The target was an isoamylase from the Bacteroidota/Chlorobiota group, or possibly one domain of it. Its binding site spanned several strands and their neighboring loops.

Target sequence: MIKKVNKRSSDQVKVTFVLPGDHPHGDEVSVVGDFNNWTPGEHEFVRRSNQTYSTNVMLPEDSRFTFRYYSEEDGWINEEDADDFEQNDFGETDCVVTT

Starting binder: QSLYEKVEELNKELRKKVREENDPKITNKRLTFIGTIDDFNEEPTEQTFKDLMDSTNELLELIKKEGTKELLKHFYKIIPKAEKLIEEIIKENQ

Co-folded model of the target and the binder:
């Protein structure tokens, strides 16, 4: 699930990526994409008081970014509720988030 | 640099040392500790502050019980950084 909140004073959008607390991919998952040079661990999902896992990314408005999730246990996984999907150079699918 | 980015930088610093321990219980409490800072950043209330303080103490006690001296020393360096970040969160909400 992806949540978006506009930060009107800064032309930034707070994008929150959310996984269910019972997701099957272990504790160590991160969001990986254009905004962090495709580097696992840069935006790690953390445990919230509502028992979900989430991470925040501040992104410029009116923009498009490709991403996936990386699980230390299960490897690459995709967000089913992404705004769009693109094929990458390895014949796999990347998720898209727009602001 | 946004407050969300500062929380992530704190997490990266702590995670680097915690991963060397290979202890799933310490990893889980690290994620909860950082999560309570994010919760406080989203809604700085008496309850979210209490949850933050509780998670800090729980992680500290777990590290004392089954972590290395190196991790304990590292976490004592993390605590003042977390305190500074908490002060910034409060200031942003004045």
């Amino acid at each position: 699930m992806i949540k978006k909140v506009n930060k009107r004073s800064s032309d930034q959008v707070k994008v929150t990526f959310v996984l269910p607390g019972d997701h099957p991919h272990g504790d160590e998952v991160s969001v990986v994409g254009d905004f962090n040079n495709w580097t696992p661990g840069e935006h790690e999902f953390v445990r919230r008081s509502n028992q979900t896992y989430s991470t925040n990314v501040m992104l410029p408005e009116d923009s498009r970014f490709t991403f996936r999730y990386y699980s230390e246990e299960d490897g690459w996984i995709n967000e089913e509720d992404a705004d769009d999907f693109e094929q990458n150079d390895f014949g796999e699918t990347d998720c898209v988030v727009t602001t | 640099q946004s407050l969300y980015e500062k929380v992530e930088e704190l997490n990266k610093e702590l995670r680097k040392k915690v991963r060397e321990e290979n202890d799933p219980k310490i990893t889980n409490k690290r994620l909860t500790f950082i999560g309570t800072i994010d919760d406080f950043n989203e809604e700085p209330t008496e309850q979210t502050f209490k949850d933050l303080m509780d998670s800090t103490n729980e992680l500290l006690e777990l590290i004392k019980k089954e972590g290395t001296k190196e991790l304990l020393k590292h976490f004592y360096k993390i605590i003042p950084k977390a305190e500074k970040l908490i002060e910034e969160i409060i200031k942003e909400n004045q």

On the target, Asp27, Glu28, Glu42, Glu44 and Glu72 made the loops acidic, while the strands offered basic Lys14, Arg47 and Arg48 and nonpolar Val46 and Met58. The binder faced them with its first two helices. All structures and outcomes here came from computation, and none was measured. Each variant was compared with the template, the best design up to that point.

Alanine in place of Glu8, in the binder's first helix, was predicted to weaken binding greatly. The glutamate had rested against target Glu42 and His43 and hydrogen-bonded to the backbone of Glu44. A methyl group cannot make that bond, and the variant had no reliable modelled position.

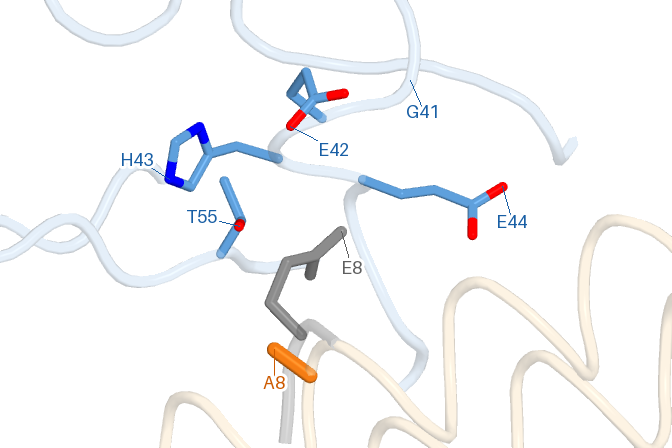
Alanine (orange) in place of Glu8 (gray), overlaid on the template's pose, with target Glu42, His43 and Glu44 in blue. The close-ups each come from a single predicted structure, whose polar contacts are dashed; only those that persist from model to model count as bonds in the text.

Tyrosine in place of Thr36, in the second helix, was strongly disfavored by the calculation. The threonine had only grazed target Arg47, so lost contacts explained little. The ring may have been too bulky, but no dependable complex emerged to show it.

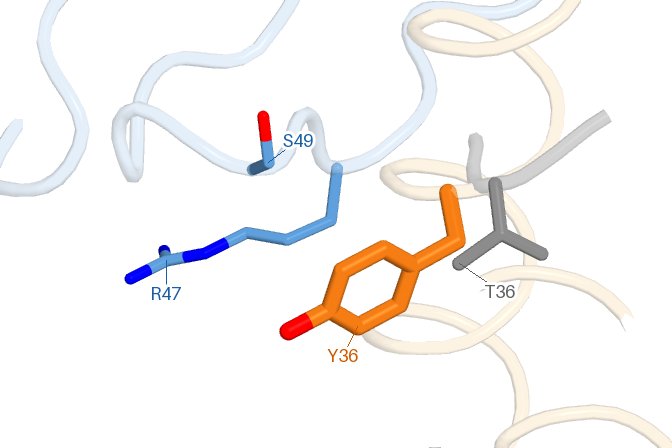
Tyrosine in place of Thr36, overlaid on the template's pose near target Arg47 and Ser49.

Asparagine in place of Asp39, also in the second helix, was predicted to impair binding severely. The aspartate had formed a salt bridge with target Arg48 and hydrogen bonds with Ser49, whereas the variant's placement was uncertain. Since asparagine has nearly the same shape, the missing charge was the likely cause.

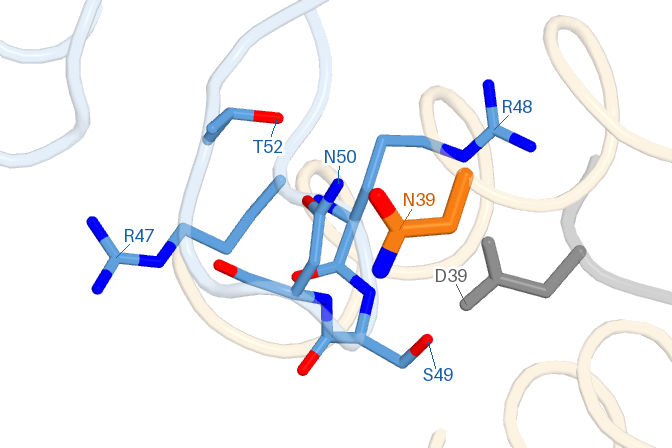
Asparagine in place of Asp39, overlaid on the template's pose near target Arg48 and Ser49.

A variant with histidine in place of Tyr4, aspartate in place of Gly35 and glutamate in place of Asp39 was much less likely to bind, by the model. Tyr4, in the first helix, had lain against target Lys14, Asn56 and Met58, and Gly35 had skimmed target Val46, Arg47 and Arg48. Glutamate kept the charge at 39 but lengthened its reach. Without a trustworthy pose, the three effects could not be separated.

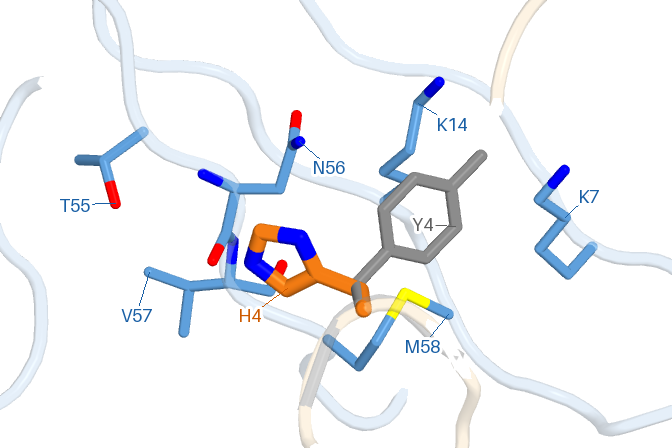
Histidine in place of Tyr4, overlaid on the template's pose near target Lys14, Asn56 and Met58.

Aspartate in place of Tyr4, alone, was predicted to weaken binding sharply. It removed the ring's broad contact and the tyrosine's hydrogen bond to target Lys14. An acid could in principle pair with that lysine, but no convincing complex formed in this background.

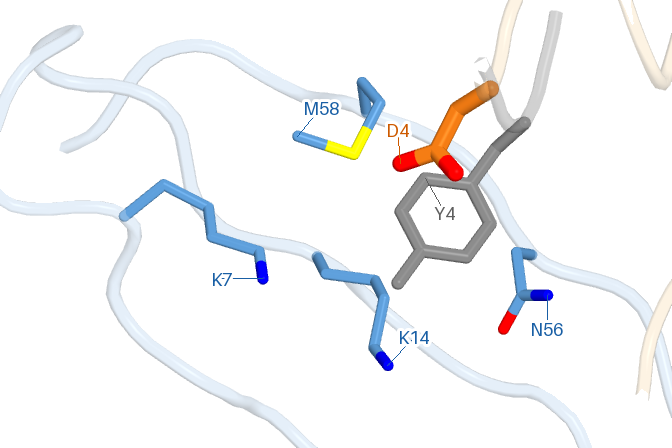
Aspartate in place of Tyr4, overlaid on the template's pose near target Lys14, Asn56 and Met58.

Serine in place of Asn28, in the second helix, was predicted to improve binding and entered the template. A hydrogen bond to target Asp27 gave way to a marginal contact, which hardly explained the gain. Changes elsewhere may have mattered: binder Glu5 met target Met58, and binder Arg15 left target Gly41 and paired with Glu28.

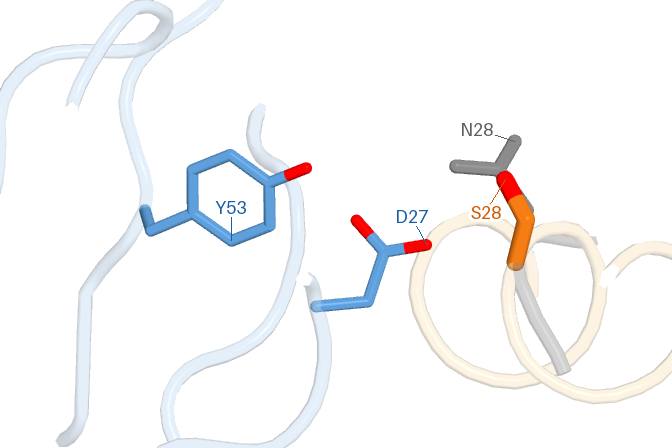
Serine in place of Asn28, beside target Asp27 and Tyr53.

On this template, alanine in place of Glu8 was heavily disfavored by the calculation. Here the glutamate had touched target His43 and hydrogen-bonded to Thr55, while alanine held no lasting contact. The binder shifted, and its Glu5, Asp38 and Asp39 lost interactions with target Met58, Arg48 and Ser49, respectively.

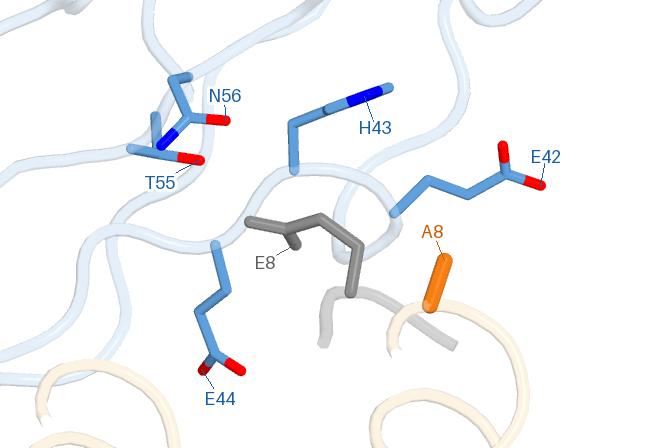
Alanine in place of Glu8, beside target His43 and Thr55.

Leucine in place of both Ser28 and Asp39, with arginine in place of the binder's Glu42, was predicted to impair binding greatly. The two second-helix acids had paired with target Arg48 and Lys14. Removing one charge and reversing the other plausibly spoiled that match, although the variant could not be placed reliably.

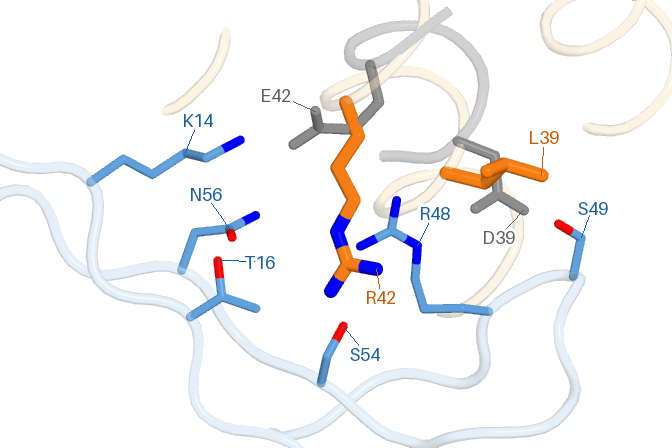
Leucine in place of Asp39 and arginine in place of binder Glu42, overlaid on the template's pose near target Lys14 and Arg48.

Glutamine in place of Tyr4, tyrosine in place of Arg19 and arginine in place of Leu31 made binding far less likely, by the model. Arg19, in the first helix, had bridged target Glu28 and Glu72. Leu31, in the second, had nestled among target Asp27, Glu44 and Val46, its backbone hydrogen-bonded to that of Arg47. No clear pose remained, and any of the substitutions could have been responsible.

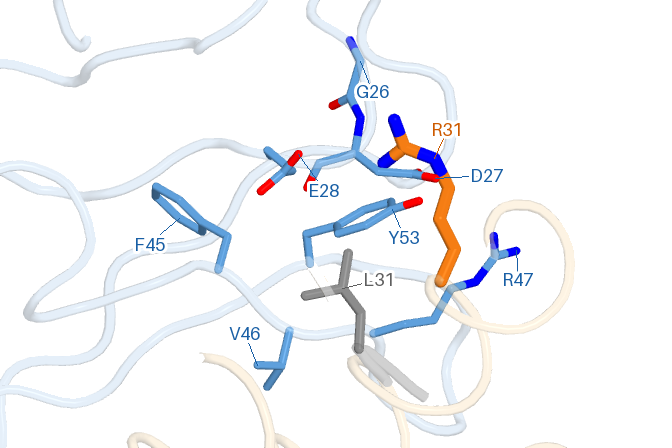
Arginine in place of Leu31, overlaid on the template's pose near target Asp27, Val46 and Arg47.

Tryptophan in place of Leu31, by itself, was predicted to weaken binding drastically. The side chain stayed hydrophobic, yet the pose became uncertain, suggesting that the space beside target Val46 demanded a particular size and shape.

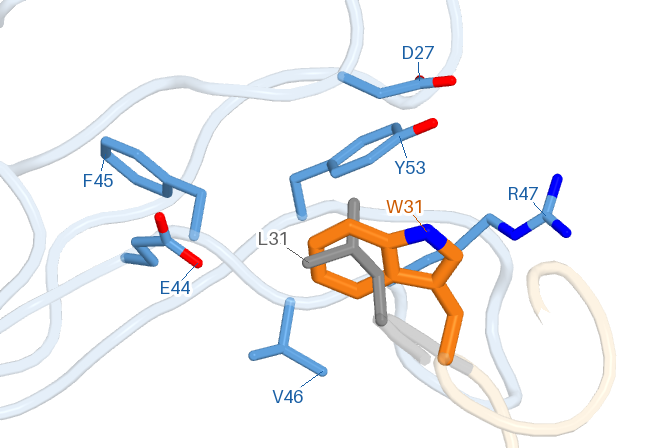
Tryptophan in place of Leu31, beside target Asp27, Glu44 and Val46.

Methionine in place of Asn11, glutamate in place of Ser28 and asparagine in place of Leu31 were together strongly disfavored by the calculation. Asn11, in the first helix, had hydrogen-bonded to target Glu44. Losing that bond, losing leucine's packing or setting an acid near target Asp27 might each have contributed to the poorly defined complex.

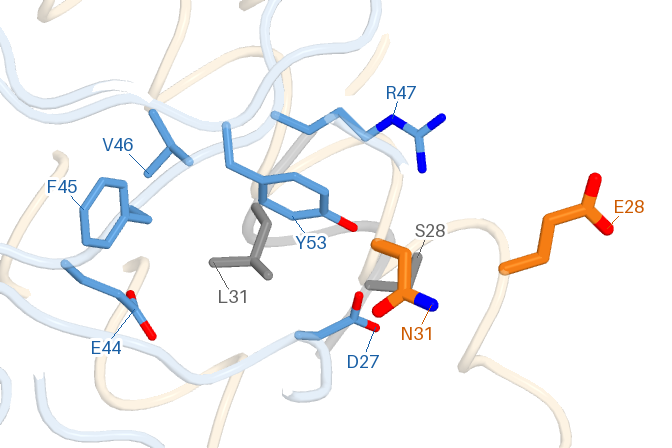
Asparagine in place of Leu31 and glutamate in place of Ser28, overlaid on the template's pose near target Asp27 and Val46.

Arginine in place of Thr27, histidine in place of Ser28 and glutamine in place of Thr32 were predicted to impair binding severely. In the second helix, Thr27 had leaned on target Glu28, while the other two had brushed Asp27 and Arg47. All three replacements were larger, so crowding was possible, but no dependable pose confirmed it.

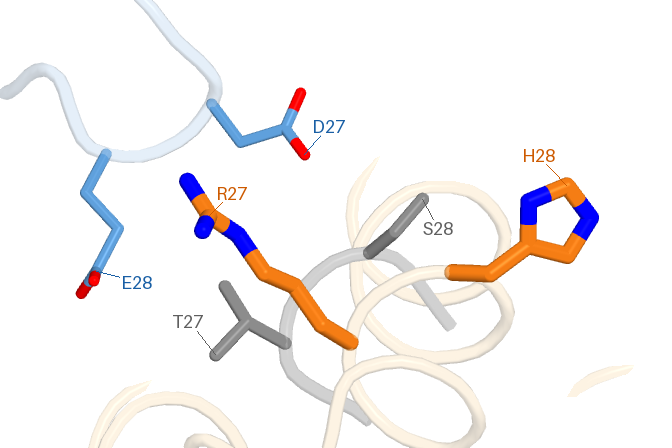
Arginine in place of Thr27 and histidine in place of Ser28, overlaid on the template's pose near target Asp27 and Glu28.

Alanine in place of Glu8, asparagine in place of Asp23 and lysine in place of Pro24 were predicted to strengthen binding, and all three were carried forward. Ala8 only grazed target Glu42, loop residue 23 still lacked a steady partner, and binder Arg15 lost its bridge to target Glu28. Lys24, in the second helix, newly brushed target Glu73. These contacts did not explain the gain. Since alanine alone had been disfavored on the same template, one or both companions presumably compensated, perhaps by making the binder more positive near the acidic loops.

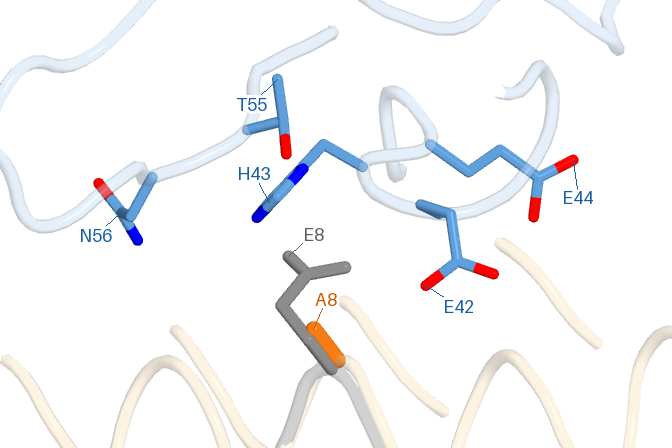
Alanine in place of Glu8, beside target Glu42, His43 and Thr55.

Leucine in place of Glu5, in the first helix, made binding less likely, by the model. The glutamate had rested on target Met58. Leucine is ordinarily a good partner for methionine, but here it kept no stable contact.

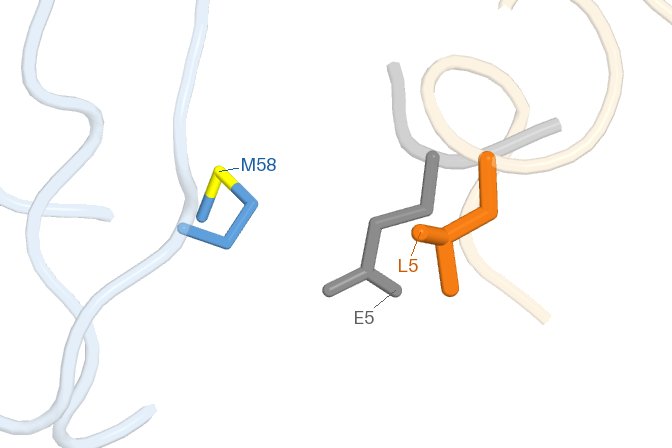
Leucine in place of Glu5, beside target Met58.

Histidine in place of Lys12, arginine in place of Thr27 and tryptophan in place of Gly35 were predicted to weaken binding greatly. Lys12, in the first helix, had formed a salt bridge with target Glu42, which a mostly neutral histidine would struggle to keep. Tryptophan may also have lacked room where glycine had approached the target, though the variant's position was unresolved.

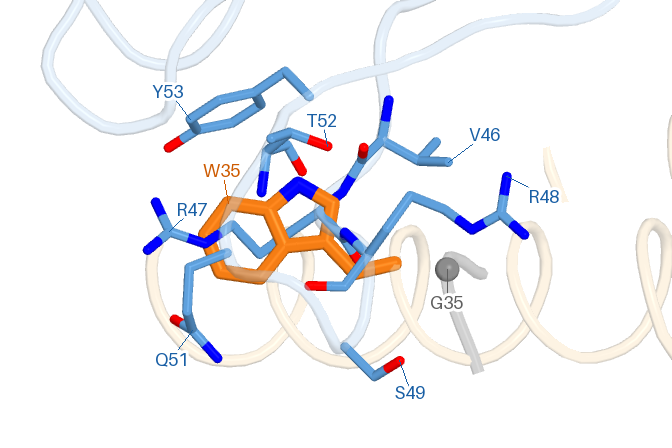
Tryptophan in place of Gly35, overlaid on the template's pose near target Val46, Arg47 and Arg48.

Asparagine in place of Leu31, valine in place of Ile34 and tyrosine in place of Phe40, all in the second helix, were heavily disfavored by the calculation. Asn31 hydrogen-bonded to the target backbone at Asp27, Phe45 and Arg47, but retained leucine's packing only with Val46. Val34 still touched target Val46, and position 40 remained without a steady partner. Despite other new contacts, binder Tyr4 lost its hold on target Lys14 and Asn56. The added polar bonds apparently did not repay these losses.

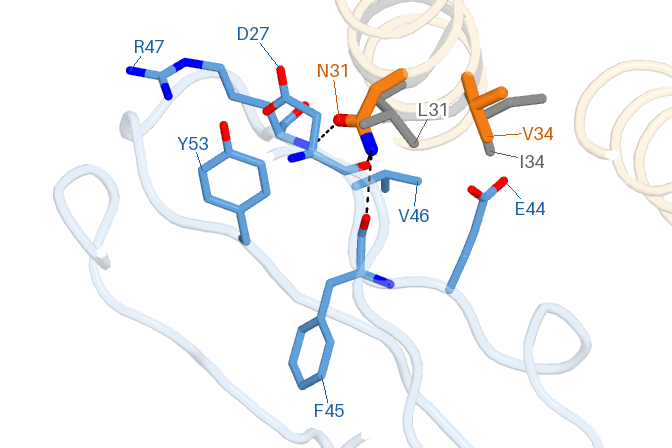
Asparagine in place of Leu31 and valine in place of Ile34, beside target Asp27, Phe45, Val46 and Arg47.

Glutamate in place of Tyr4, asparagine in place of Ala8 and lysine in place of Arg15 left predicted binding about the same, so the template stood. Glu4 paired with target Lys7 and Lys14, and Asn8 bonded to the backbone of target Glu42. Lys15 kept arginine's bridge to target Glu44 but not to Glu72, and binder Arg30 lost target Glu28. Gains and losses may have cancelled.

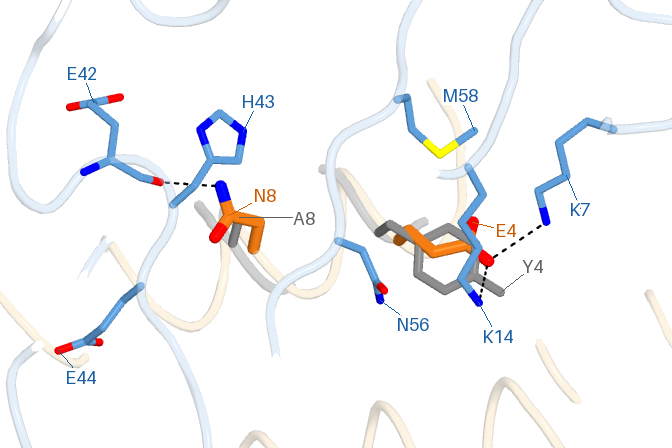
Glutamate in place of Tyr4 and asparagine in place of Ala8, beside target Lys7, Lys14 and Glu42.

Aspartate in place of Tyr4, phenylalanine in place of Ala8 and valine in place of Asp38 were favored by the calculation and joined the template. Asp4 gave up target Met58 but formed a salt bridge with Lys14 and a hydrogen bond with Asn56. Phe8 lay against target Thr55 and Asn56, and Val38 preserved the second helix's packing against target Arg48. Binder Glu42 switched from target Lys14 to Arg48. The new ring may have made up for the one lost at position 4, which would explain why Asp4 had fared poorly alone, but no variant isolated that effect.

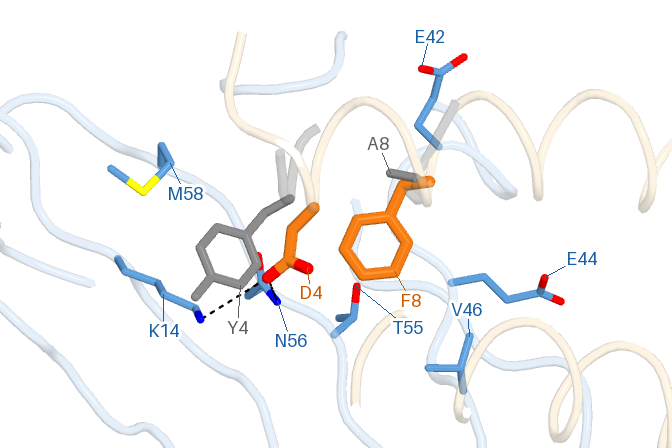
Aspartate in place of Tyr4 and phenylalanine in place of Ala8, beside target Lys14, Thr55 and Asn56.

Arginine in place of Lys24, methionine in place of Arg30 and glutamine in place of binder Glu42 were predicted to impair binding severely. In the second helix, Arg30 had bridged target Glu28 and Glu44, and binder Glu42 had paired with target Arg48. Position 24 kept its charge, so the two neutral replacements seemed likelier causes, although no reliable pose was obtained.

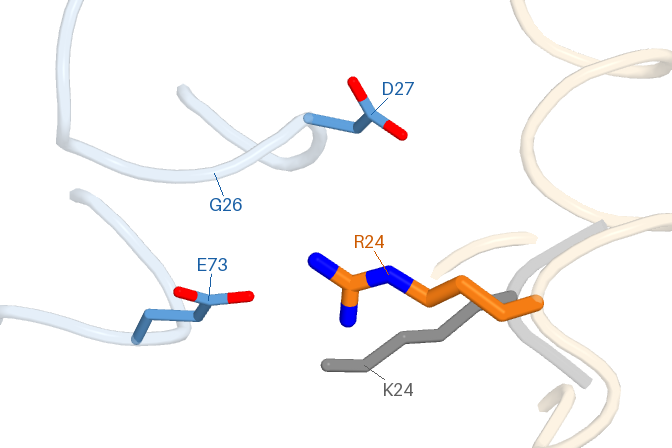
Arginine in place of Lys24, overlaid on the template's pose near target Asp27 and Glu73.

The best design overall carried Asp4, Phe8, Asn23, Lys24, Ser28 and Val38, and it was far more likely to bind than the start, by the model.

Its sequence: QSLDEKVFELNKELRKKVREENNKKITSKRLTFIGTIVDFNEEPTEQTFKDLMDSTNELLELIKKEGTKELLKHFYKIIPKAEKLIEEIIKENQ

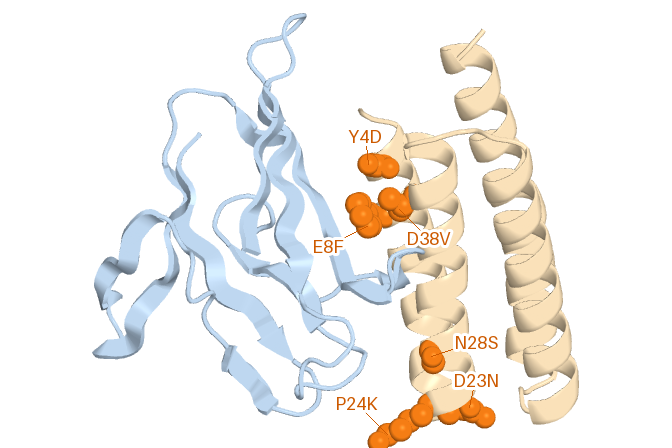
The final complex, with the target pale blue, the binder pale orange and side chains that differ from the start as orange spheres.

The predictions favored a binder whose charges complemented both parts of the site. Its Lys12, Arg15, Arg19 and Arg30 faced the acidic loops, supported by polar Asn11, while its Asp39 and Glu42 met target Arg48. The evidence for charge was clearest at Asp39, where even the matching amide was disfavored. Between these regions, the binder's aliphatic Leu31 and Ile34 covered target Val46, with small residues nearby at 27, 28, 35 and 36. Near target Lys14 and Asn56, the model accepted tyrosine at binder position 4, or an acid with suitable companions, and preferred the combination containing Asp4 and Phe8. It disfavored variants that neutralized the charged positions, replaced Leu31 with a bulky or polar residue, or enlarged the small residues of the second helix. Predictions at positions 4 and 8 reversed with context, so substitutions there were best judged in combination.